Antibody changes against a PemK/MazF family toxin

The target is a type II toxin-antitoxin system PemK/MazF family toxin from Aerococcaceae.

Target sequence: MVKQFDIAVIDLDPARGHEKGKTRPVLIVNNEMMTESAGFVWAMPITERPAKYPMDLKLKTEKNAVQGIIDTVQIRCLDYDNRNGRVVDHLVEDLHQDVLDTIMAHIDPEFPQKYTTVHQIMG

Starting antibody Fv, numbered sequentially along VH and along VL: VH: QVQLVQSGAEVKKPGASVKVSCKASGYTFTDYDIHWVRQAPGQGLEWMGWIWPGSGITNYAQKVQGRVTMTADTSTSTAYMDLRSLRSDDTAVYYCARDEDTNALDVWGQGTTVTVSS VL: DIVMTQTPLSLSVTPGQPASISCKSSQSLLDFFDITSLYWYLQKPGQPPQLLIYEASNRASGVPDRFSGSGSGTDFTLKISRVEAEDVGIYYCMQYVQSPATFGQGTKVEIK

This is the structural model for those sequences.
């Protein structure tokens, strides 16, 4: 079963038969209870370089099997089991809280702006 | 111009530690990983790991895991590689190199010779 | 770990003649974005390595067009169309499609 902060490759193409679309890496962000009960995941796409927006996060993984940028704005609810998903890597522990904080920053207007401020200051 | 300037040569005894510095200039130090690569005399290149200075996150080659610590001082734009419990087979030239975000090591330091002898 | 195997390990070339170096990987170097994570470096005598080719076929800034990289999957080639005296040194291929990054053994290029 896929776990929170797994890096998985899944079929994002609506046409899943015959595997005609491209698989793309995603970061799983929901807790495991949601996946166990509903069979769905909340996933952030991983895109190629460069980071363009204040809340984009540079991706670091345990095995360096996936590189790129975590597109925290484009979180998706996906039926993992029906998209040929497989786990290929894991997000480094050092970034777990940063990812959770981006979710809160997109939802709660009073959430601290450290990620937006940090990206602006760092450029 | 992007430049990496390393500290000078070191001679150490087995069991000691060495800390090599790598001062960066000409770019935003916190945005790009710094890799460390070593080369034993007459041998090829061996990757040791990297540090991302903006976060302090590191990735080490398993061969040196447990003996190496990579750090960065963002106030001086300087990366460090500390190798402990030195052995004679750690004798090498140690290079720092910048990762251009495509995993290409586009700028290299001049190298730091570390000699471990009894 | 991905093993990188270079052939030949040594090459003597008459000035102005072409040279070709092979690099084979034990696994595909294609990433999930269809980018080939294969790199070529030249280490001239007494110097640090310098980047020649990135992503299998792209010349790094300032690299003469007599250098070209090609290949895909597991088989890669660096070609020098006309070897010059300044091209002497050891050529390395490297992968970083996955950790750890690994290098080939090196190919020493000399002038006859």
């Amino acid at each position: 079963m896929v776990k929170q902060f797994d890096i998985a490759v899944i079929d994002l193409d609506p046409a899943r038969g015959h595997e005609k679309g491209k698989t793309r890496p995603v970061l799983i962000v929901n807790n495991e209870m949601m996946t166990e009960s509903a069979g769905f995941v909340w996933a952030m796409p991983i895109t190629e370089r460069p980071a363009k927006y204040p809340m984009d996060l540079k991706l670091k993984t345990e095995k360096n099997a996936v590189q790129g940028i975590i597109d925290t704005v484009q979180i998706r609810c996906l039926d993992y089991d029906n998209r040929n998903g497989r786990v290929v890597d894991h997000l480094v522990e050092d970034l777990h809280q940063d990812v959770l904080d981006t979710i809160m920053a997109h939802i709660d207007p009073e959430f601290p702006q450290k990620y937006t401020t940090v990206h602006q200051i760092m450029g | 111009q992007v430049q990496l300037v390393q500290s000078g040569a070191e001679v150490k005894k087995p069991g000691a530690s060495v800390k090599v510095s790598c001062k960066a200039s000409g770019y935003t130090f916190t945005d790009y990983d710094i890799h460390w690569v070593r080369q034993a005399p007459g041998q090829g290149l061996e990757w040791m790991g990297w540090i991302w200075p903006g976060s302090g996150i590191t990735n080490y080659a398993q061969k040196v895991q447990g003996r190496v610590t990579m750090t960065a001082d963002t106030s001086t734009s300087t990366a460090y590689m500390d190798l402990r419990s030195l052995r004679s087979d750690d004798t090498a030239v140690y290079y720092c190199a910048r990762d251009e975000d495509t995993n290409a090591l586009d700028v290299w330091g001049q190298g730091t010779t570390v000699t471990v002898s009894s | 770990d991905i093993v990188m195997t270079q052939t030949p390990l040594s090459l003597s070339v008459t000035p102005g003649q072409p040279a070709s170096i092979s690099c084979k990987s034990s696994q595909s170097l294609l990433d999930f974005f269809d980018i080939t994570s294969l790199y070529w470096y030249l280490q001239k005598p007494g110097q640090p390595p310098q980047l020649l080719i990135y992503e299998a076929s792209n010349r790094a800034s300032g690299v003469p067009d007599r250098f070209s990289g090609s290949g895909s999957g597991t088989d890669f080639t660096l070609k020098i169309s006309r070897v010059e005296a300044e091209d002497v040194g050891i050529y390395y291929c490297m992968q970083y499609v996955q950790s750890p990054a690994t290098f080939g053994q090196g190919t020493k290029v000399e002038i006859k």

All structures and binding outcomes here are computed predictions, and none comes from a laboratory measurement.

With the starting antibody as the template, what does VH Ile57→Val + VH Asn59→Val do?

Predicted affinity is much lower, and the template stays. In CDR-H2, Ile57 rests against target Val92, Asp94 and Leu95, while Asn59 only grazes target Glu62. The candidate cannot be placed reliably on the target. Shortening Ile57 may loosen its fit, but the effects of the two changes cannot be separated.

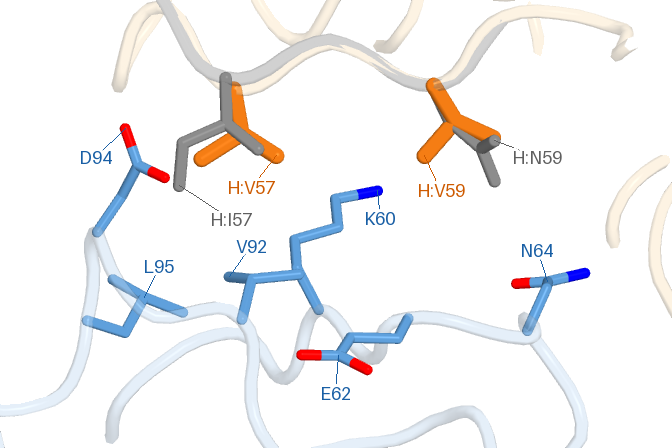
VH Ile57→Val + VH Asn59→Val is overlaid on the template's pose near target Glu62, Val92, Asp94 and Leu95, with old side chains gray, new ones orange and target residues blue. Dashes in these pictures mark polar contacts in a single prediction; the text counts only contacts that most of the models share.

How does VH Ser55→Lys fare?

It gives much higher predicted affinity and becomes the template. Ser55, in CDR-H2, has no lasting contact with the target. Lysine reaches a target helix, lying against Leu95 and forming a salt bridge with Asp98. Its length and positive charge probably explain the gain. Elsewhere, VL Ile35 meets target Glu48, and VL Ser99 lets go of target Lys63.

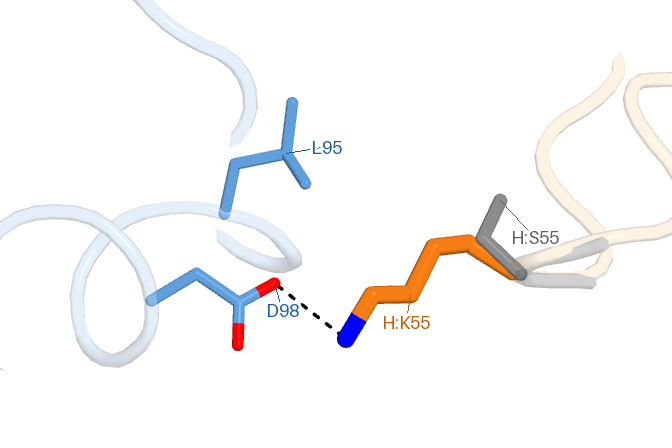
VH Ser55→Lys is shown with target Leu95 and Asp98.

What happens with VH Trp52→Ser?

Predicted affinity falls sharply, so the change is dropped. This CDR-H2 tryptophan lies against target Lys58, Lys60 and Leu95, and with serine no dependable bound arrangement emerges. A broad ring can cover the hydrocarbon stems of lysines, a job serine is probably too small to do.

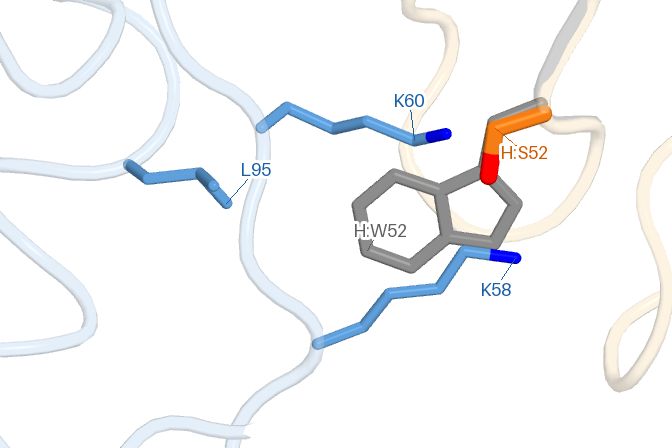
VH Trp52→Ser is overlaid on the template's pose beside target Lys58, Lys60 and Leu95.

What comes of VH Asn103→Arg + VL Ile35→Lys?

Predicted affinity is higher, and both changes enter the template. In CDR-H3, Asn103 hydrogen-bonds to target Arg49 and Gln67. Arginine instead lies along target Asn64 and Gln67, hydrogen-bonding to both and to the Asn64 backbone. In CDR-L1, Lys35 keeps isoleucine's contact with target Glu48 and adds a salt bridge. Either change could account for the gain. VH Trp50 also meets target Asn64, and VL Phe32 and Gln98 meet target Ala65, while VH Lys55 leaves target Leu95.

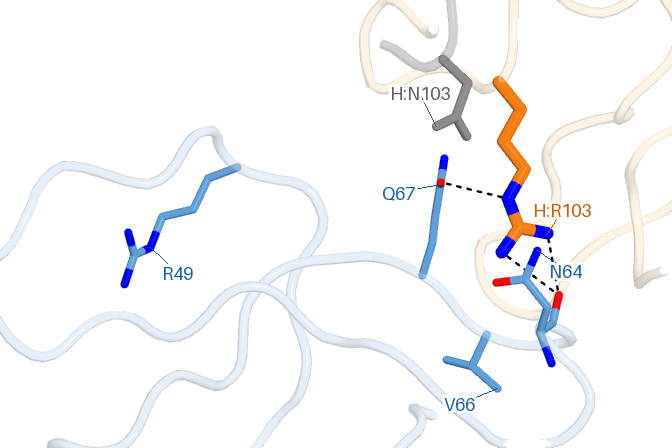
VH Asn103→Arg appears with target Arg49, Asn64, Val66 and Gln67.

How does VH Trp52→Asp + VL Phe32→Val compare?

This candidate has lower predicted affinity and is set aside. VH Asp52 forms a salt bridge with target Lys60 but lacks the ring's contact with target Lys58, which also loses its salt bridge to VH Asp101. In CDR-L1, valine still touches target Val9, Pro25 and Val66 but no longer reaches Ala65 or Val88. The new charge pair seems not to repay the lost contacts.

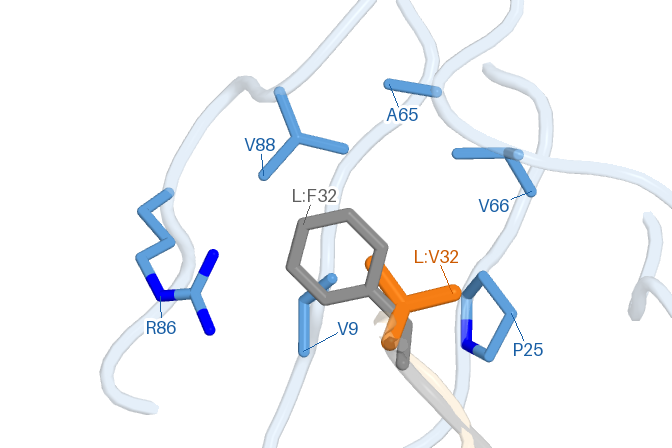
VL Phe32→Val is shown among target Val9, Pro25, Ala65, Val66 and Val88.

And if the pairing is VH Trp52→Asp + VL Ser99→Thr?

Again predicted affinity is lower, leaving the template as it is. Aspartate makes the same trade at the target lysines. In CDR-L3, threonine keeps serine's hydrogen bond to target Asn64 but loses the backbone bond to target Lys63. VH Asp31 also loses its hydrogen bond to target Lys58. The missing tryptophan is a plausible cause, though aspartate is never tested alone.

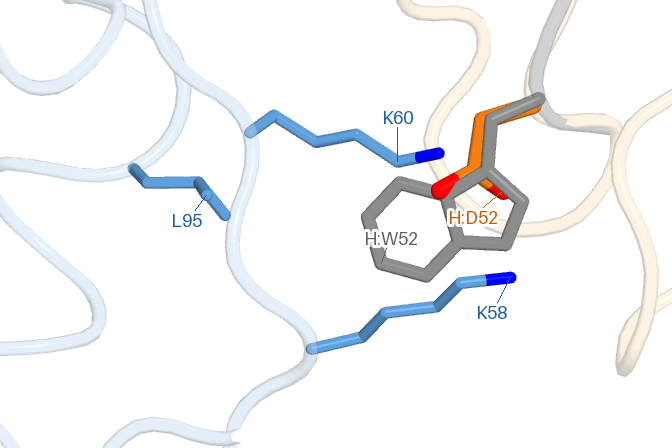
VH Trp52→Asp is drawn beside target Lys58, Lys60 and Leu95.

What is the effect of VL Phe33→Asp + VL Ser99→Leu?

Predicted affinity is far lower, and neither change is kept. Phe33, in CDR-L1, sits against target Pro25, Ile46, Thr47 and Glu48. Aspartate touches only Glu48, so it probably both sacrifices nonpolar packing and brings like charges together. VL Leu99 leans on target Asn64 without serine's hydrogen bonds, and the salt bridge from VH Asp101 to target Lys58 disappears.

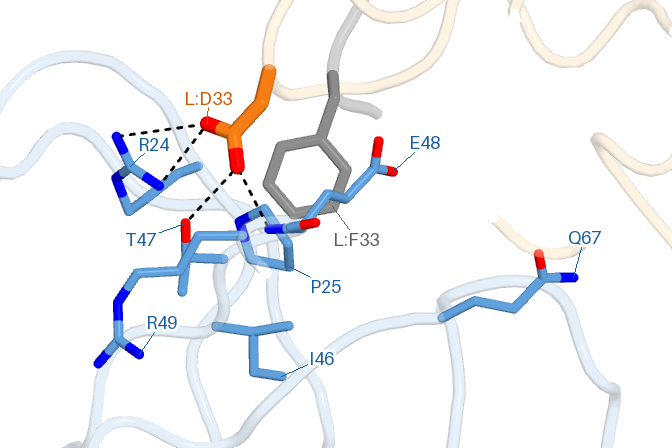
VL Phe33→Asp is shown with target Pro25, Ile46, Thr47 and Glu48.

Where does VL Phe33→Gly + VL Gln98→Gly land?

Its predicted affinity is lower, so the template holds. VL Gly33 makes a backbone hydrogen bond to target Glu48 but has no side chain to replace the ring. In CDR-L3, Gly98 gives up glutamine's contact with target Ala65 and merely brushes target Lys63 and Asn64. Lost packing likely outweighs the gains, which include a hydrogen bond from VL Asp31 to target Gln67.

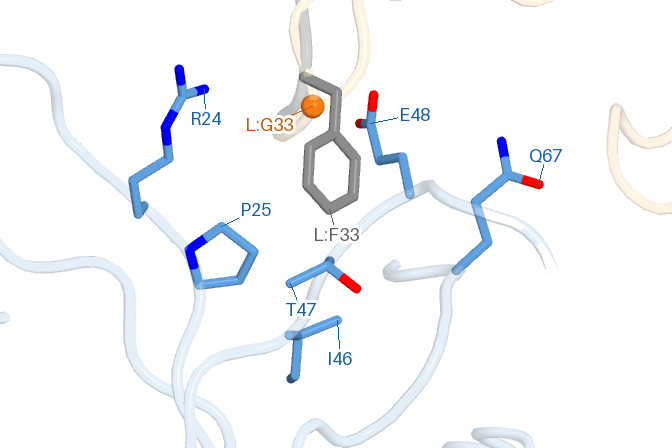
VL Phe33→Gly appears near target Pro25, Ile46, Thr47, Glu48 and Gln67.

What about VH Trp52→Phe + VL Phe33→Met?

Lower predicted affinity rules this candidate out. VH Phe52 still lies against target Lys58 and Lys60, with a smaller ring. VL Met33 retains target Pro25, Thr47 and Glu48 but misses Ile46, and CDR-L3 loses contacts with target Lys63 and Ala65. Both replacements are hydrophobic, which suggests that size and shape also matter at one or both sites.

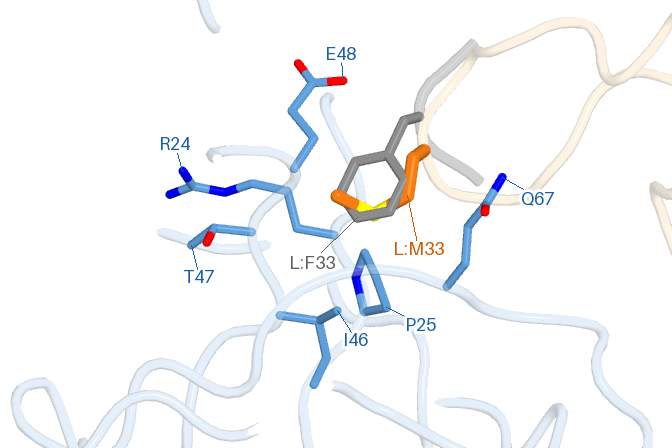
VL Phe33→Met is drawn with target Pro25, Ile46, Thr47 and Glu48.

What follows from VH Asp31→Glu + VH Asp33→Trp?

Predicted affinity is much lower, and the template is unchanged. In CDR-H1, Asp31 makes a backbone hydrogen bond to target Lys58, and Asp33 forms salt bridges with target Lys58 and Lys60. The candidate has no trustworthy placement, so its contacts are unknown. Putting a bulky neutral ring where an acid pairs with lysines is the likelier cause, but neither change is isolated.

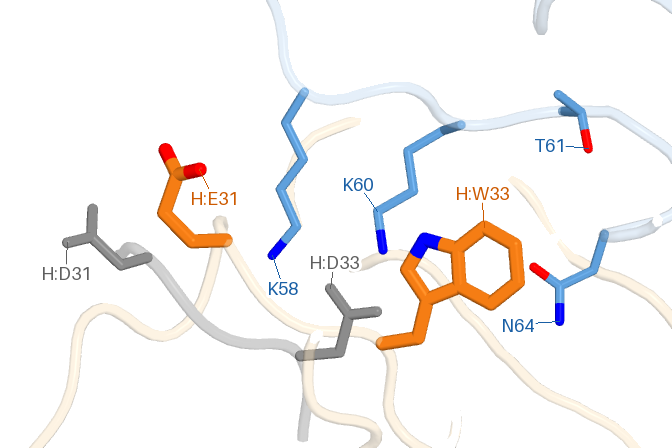
VH Asp31→Glu + VH Asp33→Trp is shown with target Lys58, Lys60, Thr61 and Asn64.

How does VH Glu100→Thr + VL Ser99→Gly turn out?

The candidate has higher predicted affinity and takes over as the template. Neither glutamate nor threonine at VH position 100, in CDR-H3, holds a steady target contact. VL Gly99 keeps the backbone bond to target Lys63 and loses serine's bond to target Asn64, while VH Asp101 loses its salt bridge to target Lys58. These contacts do not explain the gain.

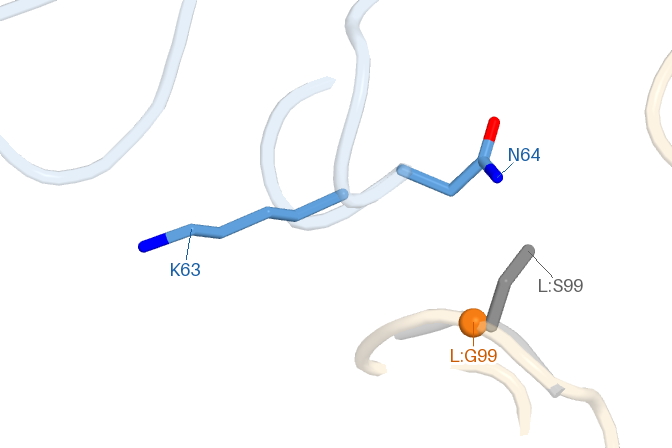
VL Ser99→Gly appears beside target Lys63 and Asn64.

What does VH Asp101→Tyr + VH Arg103→Gln bring?

It lowers predicted affinity and is not carried forward. VH Asp101 only skims target Pro50 and Gln67, whereas tyrosine settles against Pro50. VH Gln103 touches and hydrogen-bonds to target Gln67 but lacks arginine's bond to the target Asn64 backbone. Arginine's reach or charge may be worth more than the new contacts, including a backbone bond from VL Gly99 to target Asn64, though tyrosine could also be responsible.

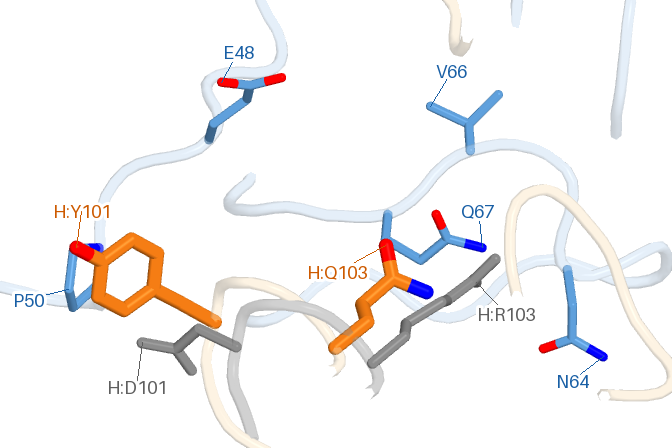
VH Asp101→Tyr + VH Arg103→Gln is drawn with target Pro50, Asn64 and Gln67.

How does the antibody respond to VL Phe33→Leu + VL Gly99→Asn?

Predicted affinity goes down, and the template stands. Like methionine, VL Leu33 touches target Pro25, Thr47 and Glu48 but not Ile46. VL Asn99 trades the backbone bond to target Lys63 for packing and a hydrogen bond at target Asn64. Either loss could matter, as could the parting of VL Gln98 from target Ala65.

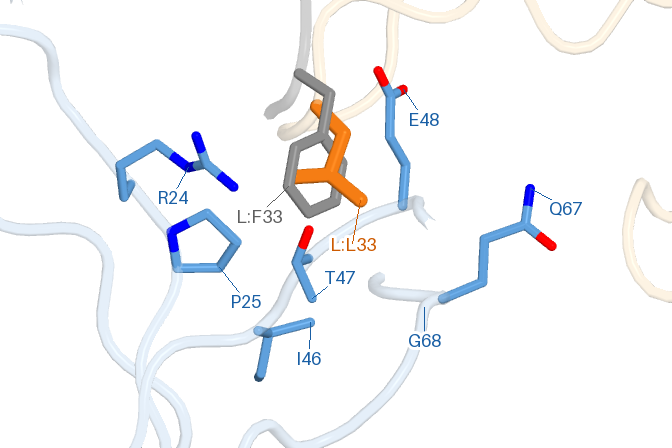
VL Phe33→Leu is shown near target Pro25, Ile46, Thr47 and Glu48.

What does VL Gly99→Phe do by itself?

Predicted affinity is lower, so glycine stays. Phenylalanine preserves the backbone bond to target Lys63 and adds packing against target Lys63 and Asn64, but VL Tyr96 loses its own contact with that asparagine. Bulk here may disturb how CDR-L3 meets the target loop.

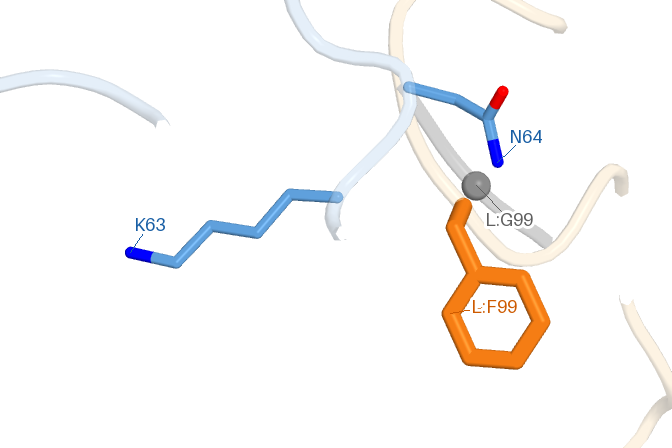
VL Gly99→Phe appears with target Lys63 and Asn64.

Which candidate is best overall?

It is the one carrying VH Ser55→Lys + VH Glu100→Thr + VH Asn103→Arg + VL Ile35→Lys + VL Ser99→Gly. Its predicted affinity is much higher than the starting antibody's, and its interface is modelled with confidence.

Its sequence: VH: QVQLVQSGAEVKKPGASVKVSCKASGYTFTDYDIHWVRQAPGQGLEWMGWIWPGKGITNYAQKVQGRVTMTADTSTSTAYMDLRSLRSDDTAVYYCARDTDTRALDVWGQGTTVTVSS VL: DIVMTQTPLSLSVTPGQPASISCKSSQSLLDFFDKTSLYWYLQKPGQPPQLLIYEASNRASGVPDRFSGSGSGTDFTLKISRVEAEDVGIYYCMQYVQGPATFGQGTKVEIK

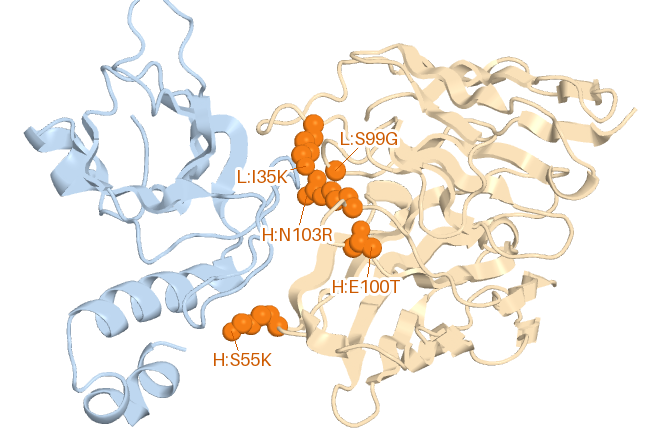
The whole final complex has the target in pale blue, the antibody in pale orange and the side chains that differ from the start as orange spheres.

What does this target want from a binder?

The predictions favor aromatic packing surrounded by matched charges. VH Trp52 covers target Lys58 and Lys60 while acidic VH Asp33 pairs with them. VL Phe32 fills the nonpolar patch around target Val9, Val66 and Val88, VL Phe33 reaches target Ile46, and aliphatic VH Ile57 rests on target Asp94 and Leu95.

The clearest predicted gain comes from a long, positive side chain at VH 55, facing target Asp98. VL Lys35 beside target Glu48 and VH Arg103 at target Asn64 and Gln67 are favored as a pair. So are VH Thr100 and VL Gly99, the latter meeting target Lys63 backbone to backbone.

The predictions argue directly against serine at VH 52 and phenylalanine at VL 99. On the less certain evidence of paired changes, they also discourage replacing VL Phe32 or Phe33, shortening VH Ile57 or Arg103, and removing the acid at VH 33.